Biochemist: A tryptophan, with its broad indole ring, stands out on a helix at this site. It belongs to an HTH luxR-type domain-containing protein from Raoultella planticola, and our binder is a nanobody.

The target, possibly a single domain of that protein: MLHVIAALFDRSLRKSFLPCDIHLTPQEIVCLNWTSRGKTMPEIAIILGNTRRTVEFHLTNARQKLGVSSLPQAVAEALRRGIIN

The starting nanobody: QVQLVESGGGLVQSGDSLRLSCTASGRISSFALMGWYRQAPGKRRELVADILINGKTNYADSVKGRFTISRDNTKDTVYLQMNSLKPEDTAVYYCNAYSRRTLEFYWGKGTQVTVSS

Predicted structure:
Amino acid sequence: MLHVIAALFDRSLRKSFLPCDIHLTPQEIVCLNWTSRGKTMPEIAIILGNTRRTVEFHLTNARQKLGVSSLPQAVAEALRRGIIN
Amino acid sequence: QVQLVESGGGLVQSGDSLRLSCTASGRISSFALMGWYRQAPGKRRELVADILINGKTNYADSVKGRFTISRDNTKDTVYLQMNSLKPEDTAVYYCNAYSRRTLEFYWGKGTQVTVSS
């Protein structure tokens, strides 16, 4: 089973033609996951027990690290890279 | 460690009402989000409705005005009042809950709702 996962993510194919490695923090990933599920920043704040400003901070950082100009683009890019599911 | 148990499903006629309930048992309580998904044969599982711990609700367009979600946080129970049922509402309905304590989703085993014409 693990060999199938490794084969699907062949490093030479995935890395040769993709942008630089992206490192999102756990908080950024969690916020993107909830965004991909259609939750708004205030709703994510309630879900996580954070403030809306904290959620906005994480999502802004995630968007900037992914090199995109909008949250829908950030979700799409994170999904394409397998960072969120 | 956590079990979600659905009840209230069954066979009804078009236009009828049903009330689903789902109670969480185990050490986890006060779920940040509880809700209902459904899956009809040959279709993907879809969100029906969910409700945050503060009471804010969200509904799929196909059920707005007909279904009402509510929760009792003291019993860790979520309810789905389904009015004006249609044959297209026929599906297995799954209870879902998210805990900020464990950072995990929990799923029930599902309850069948069948709406005959």

Numbering runs sequentially along each chain, without an antibody scheme. How do the two meet?

Structural biologist: Every structure and outcome here is computed, with no affinity measured. That tryptophan is the target's Trp34, contacted by the binder's Leu33, Tyr98 and Phe105. The target also presents Ile46 and Ile47, along with charged Arg37, Lys39 and Glu43. All swaps are in the binder, and each variant is made from and compared with the best design so far.

Biochemist: What does Ala32His + Ile53Pro do, in CDR1 and CDR2?

Structural biologist: It scores far below the start. Ala32 rests against the target's Ile47 and Ile53 grazes its Ile46, but the variant has no reliable pose. Proline may strain the loop, or histidine may fit poorly.

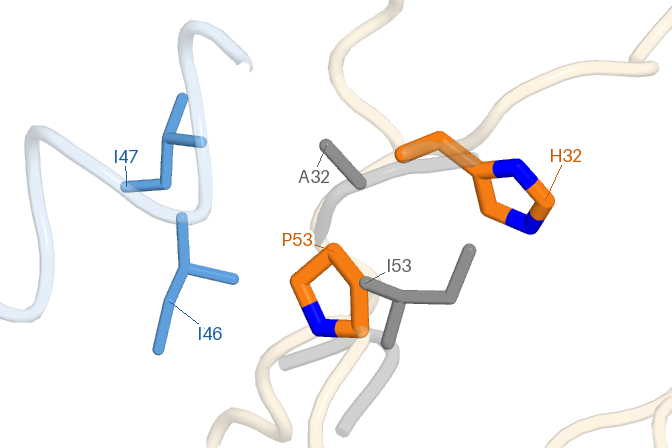
Ala32His + Ile53Pro overlaid on the earlier pose by target Ile46 and Ile47, with old side chains gray, new ones orange and target residues blue. These views use one predicted model apiece and draw its polar contacts as dashes; the text goes by what most predictions agree on, which may be fewer bonds.

Biochemist: And Leu52Glu + Ile53Leu, both in CDR2?

Structural biologist: This is predicted to impair binding severely, and no convincing complex forms. Leu52 lies against target Glu43, Ile46 and Ile47, so glutamate would probably face both like charge and nonpolar surface.

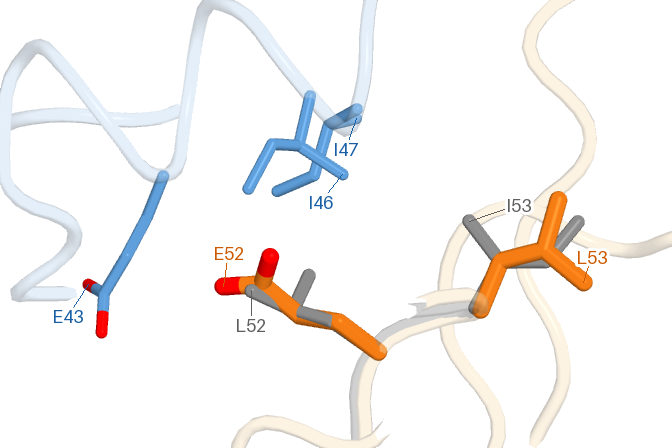
Leu52Glu + Ile53Leu on the earlier pose, with target Glu43, Ile46 and Ile47.

Biochemist: In CDR3, what about Tyr98Lys + Arg100Tyr?

Structural biologist: It scores far below the start, with its placement uncertain. The swaps remove a ring lying on target Trp34 and Ile47, and an arginine that hydrogen-bonds to the backbone of target Ile46 and Ile47. Either loss could matter.

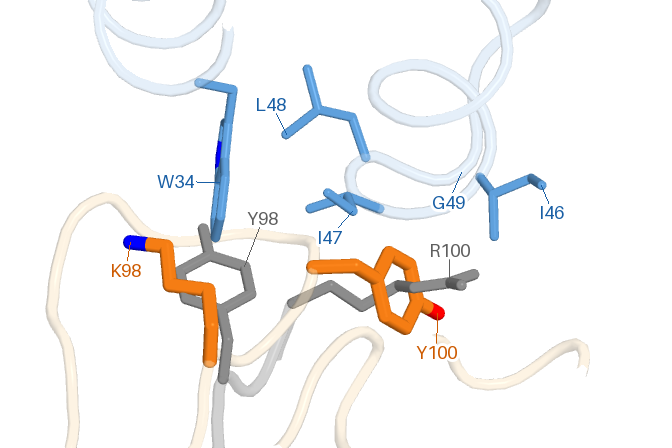
Tyr98Lys + Arg100Tyr beside target Trp34 and Ile46 through Gly49.

Biochemist: Suppose the pair is Leu52Met + Tyr98Lys?

Structural biologist: Predicted binding is again greatly impaired, with no dependable pose. Methionine stays hydrophobic, so I suspect lysine's charge beside target Trp34 and Ile47, though neither swap appears alone.

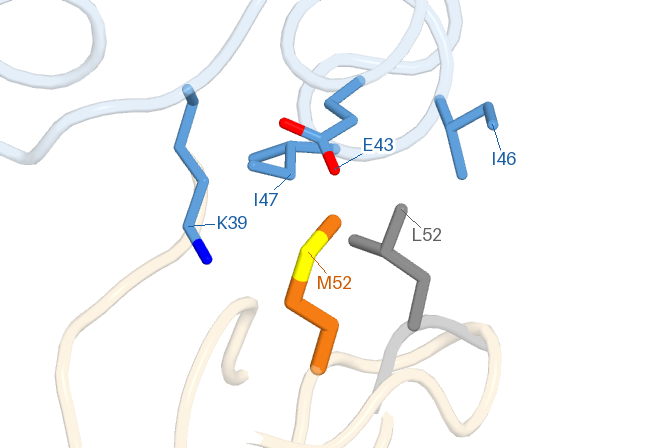
Leu52Met with target Lys39, Glu43, Ile46 and Ile47.

Biochemist: How does Asn54Trp + Tyr98Trp fare?

Structural biologist: It scores well below the start and finds no clear docking position. Asn54 only brushes target Ile46, while Tyr98 is in the hydrophobic patch. An indole may be too bulky at either spot.

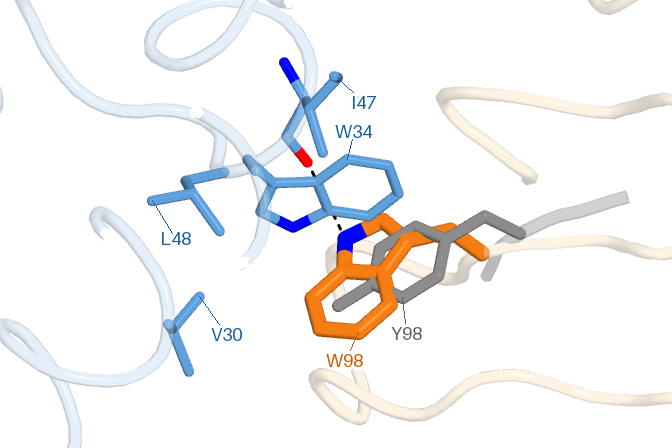
Tyr98Trp with target Val30, Trp34, Ile47 and Leu48.

Biochemist: What about Ile53Tyr + Asn58Tyr in CDR2?

Structural biologist: That scores below the start. Position 53 loses its light touch on target Ile46, Tyr58 just reaches target Lys39, and the binder's Arg100 gains packing against target Ile47 and Leu48. These contacts don't explain the decline.

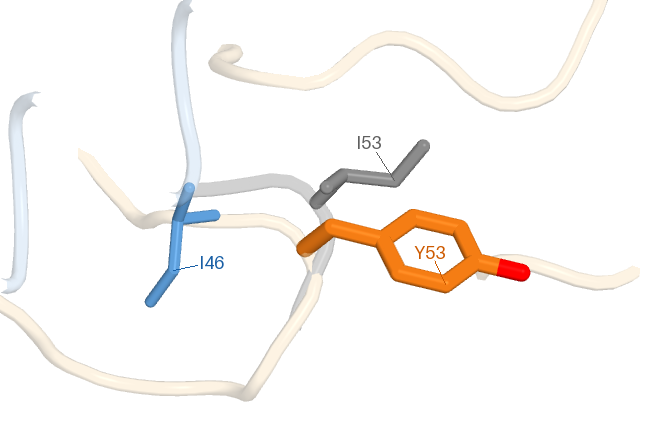
Ile53Tyr near target Ile46.

Biochemist: And Ala32Ser + Leu33Ile in CDR1?

Structural biologist: This is predicted to improve binding and becomes the best design so far. Ser32 keeps alanine's contact with target Ile47 and adds a hydrogen bond to its backbone. Ile33 still meets target Trp34, and its differently branched side chain also reaches Ile47. Both gains could contribute.

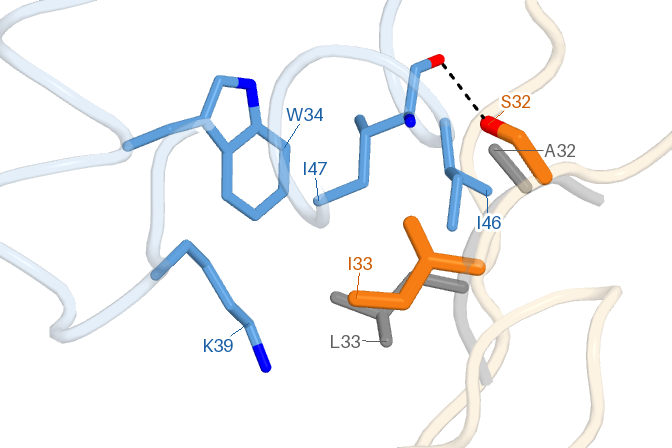
Ala32Ser + Leu33Ile with target Trp34, Lys39, Ile46 and Ile47.

Biochemist: From there, what does Ser32Glu + Tyr98Val do?

Structural biologist: It scores far below the best design so far, without a trustworthy pose. Both original residues touch target Ile47. Glutamate brings negative charge there, and valine may be too short to replace the ring.

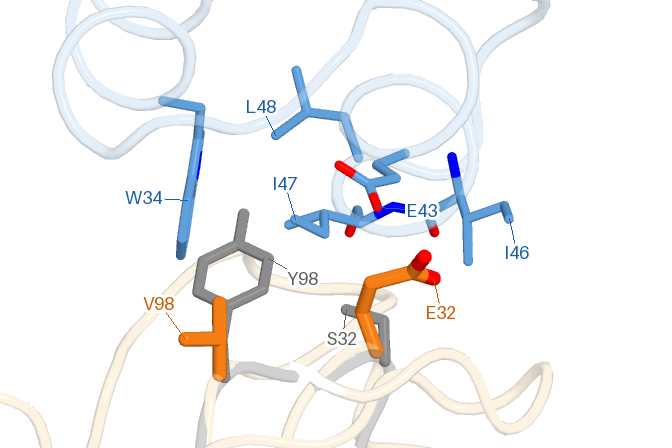
Ser32Glu + Tyr98Val on the earlier pose, with target Trp34, Glu43, Ile46, Ile47 and Leu48.

Biochemist: What happens with Tyr98Asp + Phe105Leu in CDR3?

Structural biologist: Binding is predicted to be impaired. Leu105 keeps phenylalanine's contact with target Trp34, but position 98 trades target Ile47 for Trp34, probably a poor partner for a carboxylate. The binder's Leu103 gains target Val30, while its Arg100 loses the hydrogen bond to target Ile46.

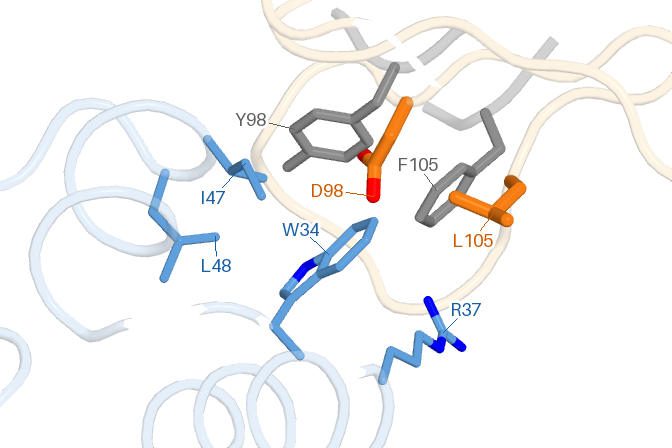
Tyr98Asp + Phe105Leu with target Trp34, Arg37, Ile47 and Leu48.

Biochemist: And Leu52Arg + Asn58His?

Structural biologist: The pair scores far below the best design so far and cannot be placed with confidence. Arginine might complement target Glu43, but likely covers the neighboring isoleucines less well than leucine. Asn58 merely skims target Lys39.

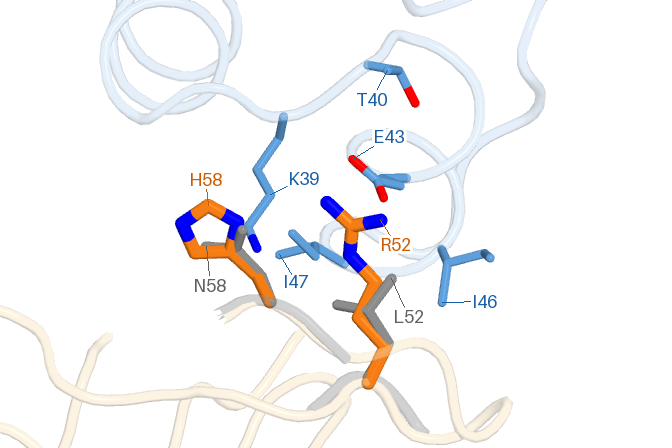
Leu52Arg + Asn58His on the earlier pose, with target Lys39, Thr40, Glu43, Ile46 and Ile47.

Biochemist: How about Asp50Leu + Lys56Arg in CDR2?

Structural biologist: A large impairment of binding is predicted, with no settled pose. Asp50 forms a salt bridge with target Lys39, and Lys56 with target Glu43. Arginine preserves its position's charge, so losing the aspartate seems the likelier cause.

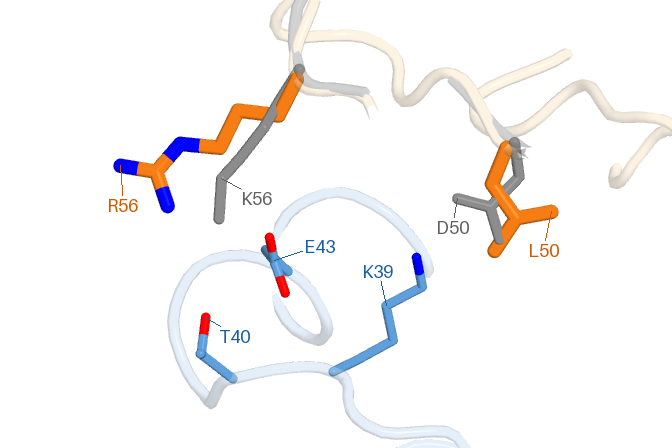
Asp50Leu + Lys56Arg on the earlier pose, with target Lys39, Thr40 and Glu43.

Biochemist: And Asp50Gly + Asn58Asp?

Structural biologist: This too scores far below the best design so far, with docking unresolved. Glycine cannot pair with target Lys39, and a carboxylate at the more peripheral position 58 apparently doesn't compensate.

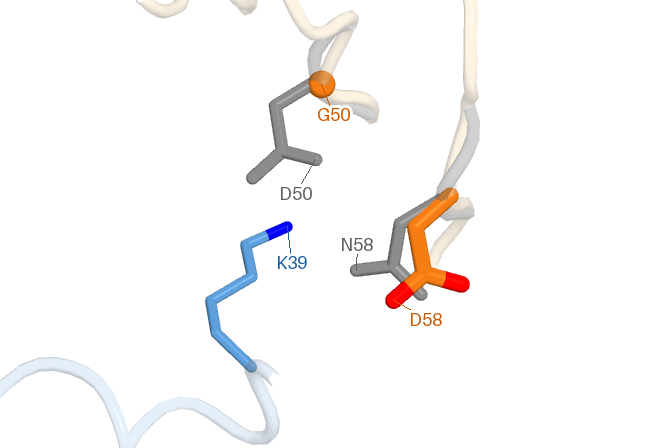
Asp50Gly + Asn58Asp on the earlier pose, with target Lys39.

Biochemist: What does Ser32Lys + Phe105Asp give?

Structural biologist: It scores above the best design so far and takes its place, retaining Ile33. Lys32 gives up serine's hydrogen bond but still leans on target Ile47. Position 105 exchanges packing on target Trp34 for a salt bridge with target Arg37, which also gains a hydrogen bond from the binder's framework Tyr37. The binder's Leu103 picks up target Val30, although Arg100 loses its bond to target Ile46. The new polar contacts plausibly outweigh the losses, but the swaps aren't separated.

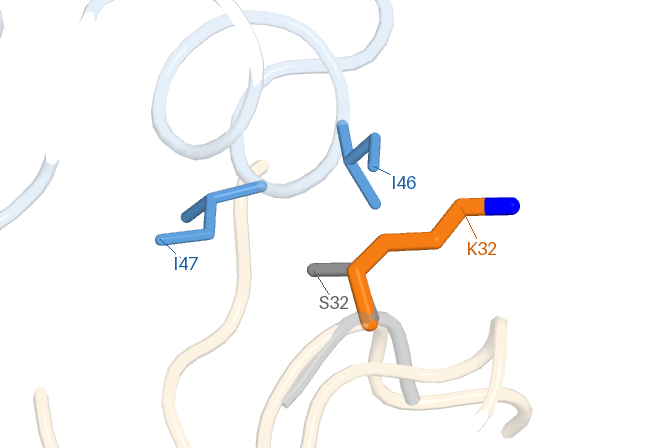
Ser32Lys beside target Ile46 and Ile47.

Biochemist: On that background, what about Ile33Asn + Asp105Thr?

Structural biologist: It is predicted to impair binding sharply, leaving no credible pose. Asparagine puts a polar group where isoleucine meets target Trp34 and Ile47, and threonine lacks the charge to pair with target Arg37.

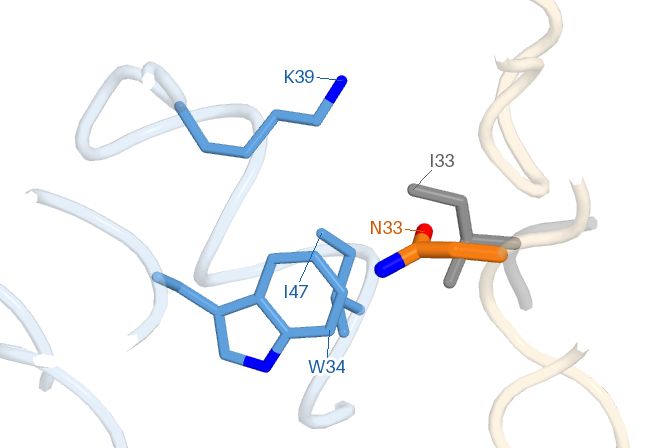
Ile33Asn on the earlier pose, with target Trp34, Lys39 and Ile47.

Biochemist: And Lys32Ile + Tyr98Thr?

Structural biologist: That scores far below the best design so far, and its pose is doubtful. Tyr98 now spans target Trp34, Ile47 and Leu48, probably too much for threonine to cover. Branched isoleucine may also fit against target Ile47 less easily than flexible lysine.

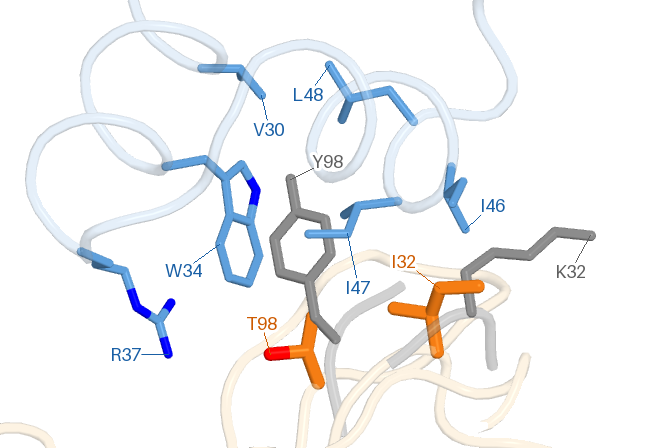
Lys32Ile + Tyr98Thr with target Val30, Trp34, Arg37, Ile46, Ile47 and Leu48.

Biochemist: How does Ile33Arg + Tyr98His do?

Structural biologist: Predicted binding is heavily impaired, and no reliable arrangement emerges. Both original residues cover target Trp34 and Ile47, which likely suit neither a charged arginine nor a smaller, more polar ring.

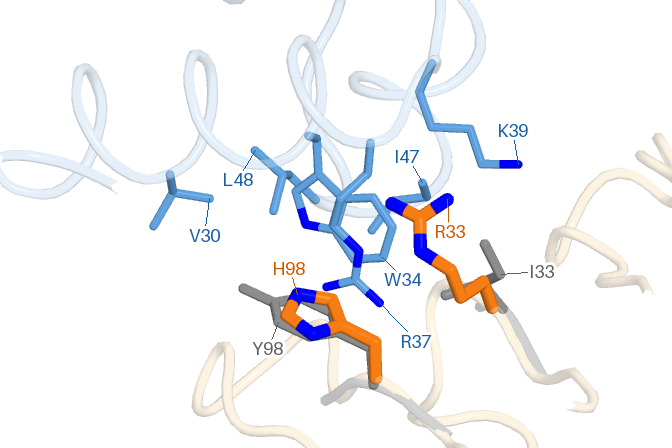
Ile33Arg + Tyr98His on the earlier pose, with target Val30, Trp34, Arg37, Lys39, Ile47 and Leu48.

Biochemist: What about Leu52Pro + Asn54Asp?

Structural biologist: It scores far below the best design so far. The binder shifts, with Pro52 keeping target Glu43 and Ile46 but losing Ile47, and position 54 still grazing Ile46. Lys32 leaves target Ile47, Ile33 moves from target Trp34 to Glu43, and the binder's Tyr37 releases target Arg37. Asp50 ends up near target Glu43, where like charges probably repel.

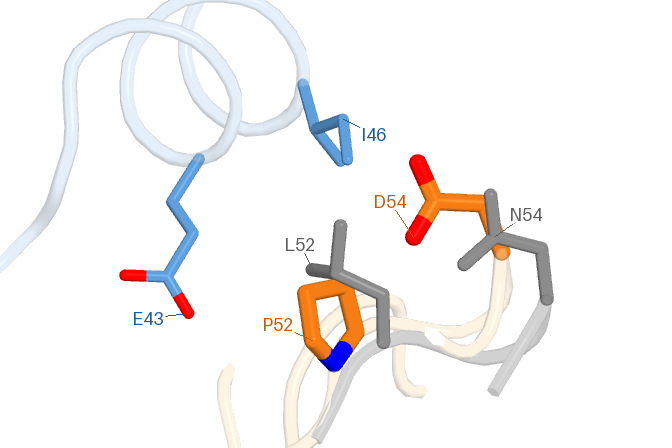
Leu52Pro + Asn54Asp with target Glu43 and Ile46, the old binder laid onto the new pose.

Biochemist: And Asn96Trp + Tyr98Pro in CDR3?

Structural biologist: These swaps are predicted to impair binding. Asn96 only brushes target Arg37, whereas Trp96 lies against target Trp34. Pro98 keeps Trp34 but loses target Ile47 and Leu48. The binder's Arg100 leaves target Leu48 and Gly49, and its Tyr37 no longer bonds to target Arg37. The added ring seemingly can't offset all that.

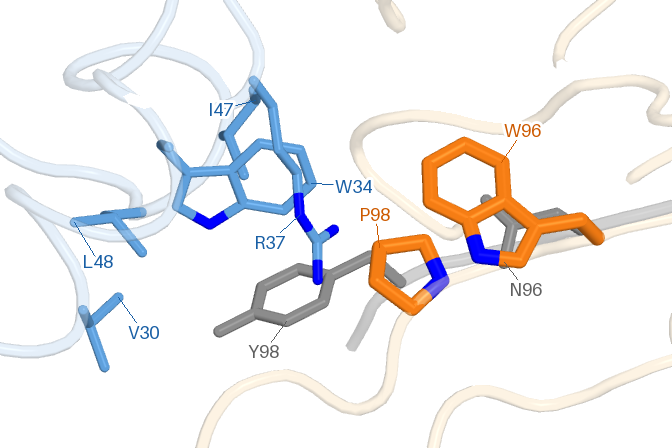
Asn96Trp + Tyr98Pro with target Val30, Trp34, Arg37, Ile47 and Leu48.

Biochemist: Which design comes out best overall?

Structural biologist: The one carrying Ala32Lys + Leu33Ile + Phe105Asp relative to the start. It scores far above the starting nanobody, with a confidently predicted interface.

Its sequence: QVQLVESGGGLVQSGDSLRLSCTASGRISSFKIMGWYRQAPGKRRELVADILINGKTNYADSVKGRFTISRDNTKDTVYLQMNSLKPEDTAVYYCNAYSRRTLEDYWGKGTQVTVSS

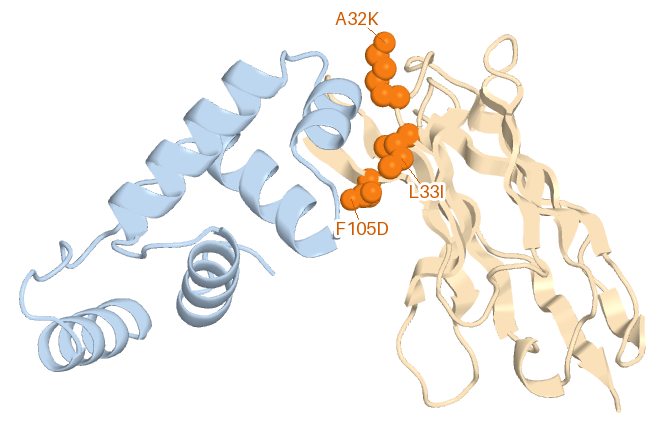
The whole final complex, with the target pale blue, the binder pale orange and side chains that differ from the start as orange spheres.

Biochemist: So what does this target want from a binder?

Structural biologist: The predictions favor a hydrophobic center bordered by matched charges. In the binder, Ile33 and the Tyr98 ring cover target Trp34 and Ile47, with tyrosine also reaching Leu48. Leu52 lies across target Glu43, Ile46 and Ile47, Leu103 meets target Val30, and Arg100 rests on target Leu48 and Gly49. Position 32 accommodates alanine, serine or lysine against target Ile47.

Around that center, the predictions favor acidic Asp50 facing target Lys39, basic Lys56 facing target Glu43, and acidic Asp105 facing target Arg37, supported by the binder's Tyr37.

They disfavor replacing Tyr98 or Leu52, making position 33 polar or charged, removing the charge at 50, and putting proline at 52 or 53. Because the swaps all come in pairs, the case for this overall pattern is stronger than for any single residue.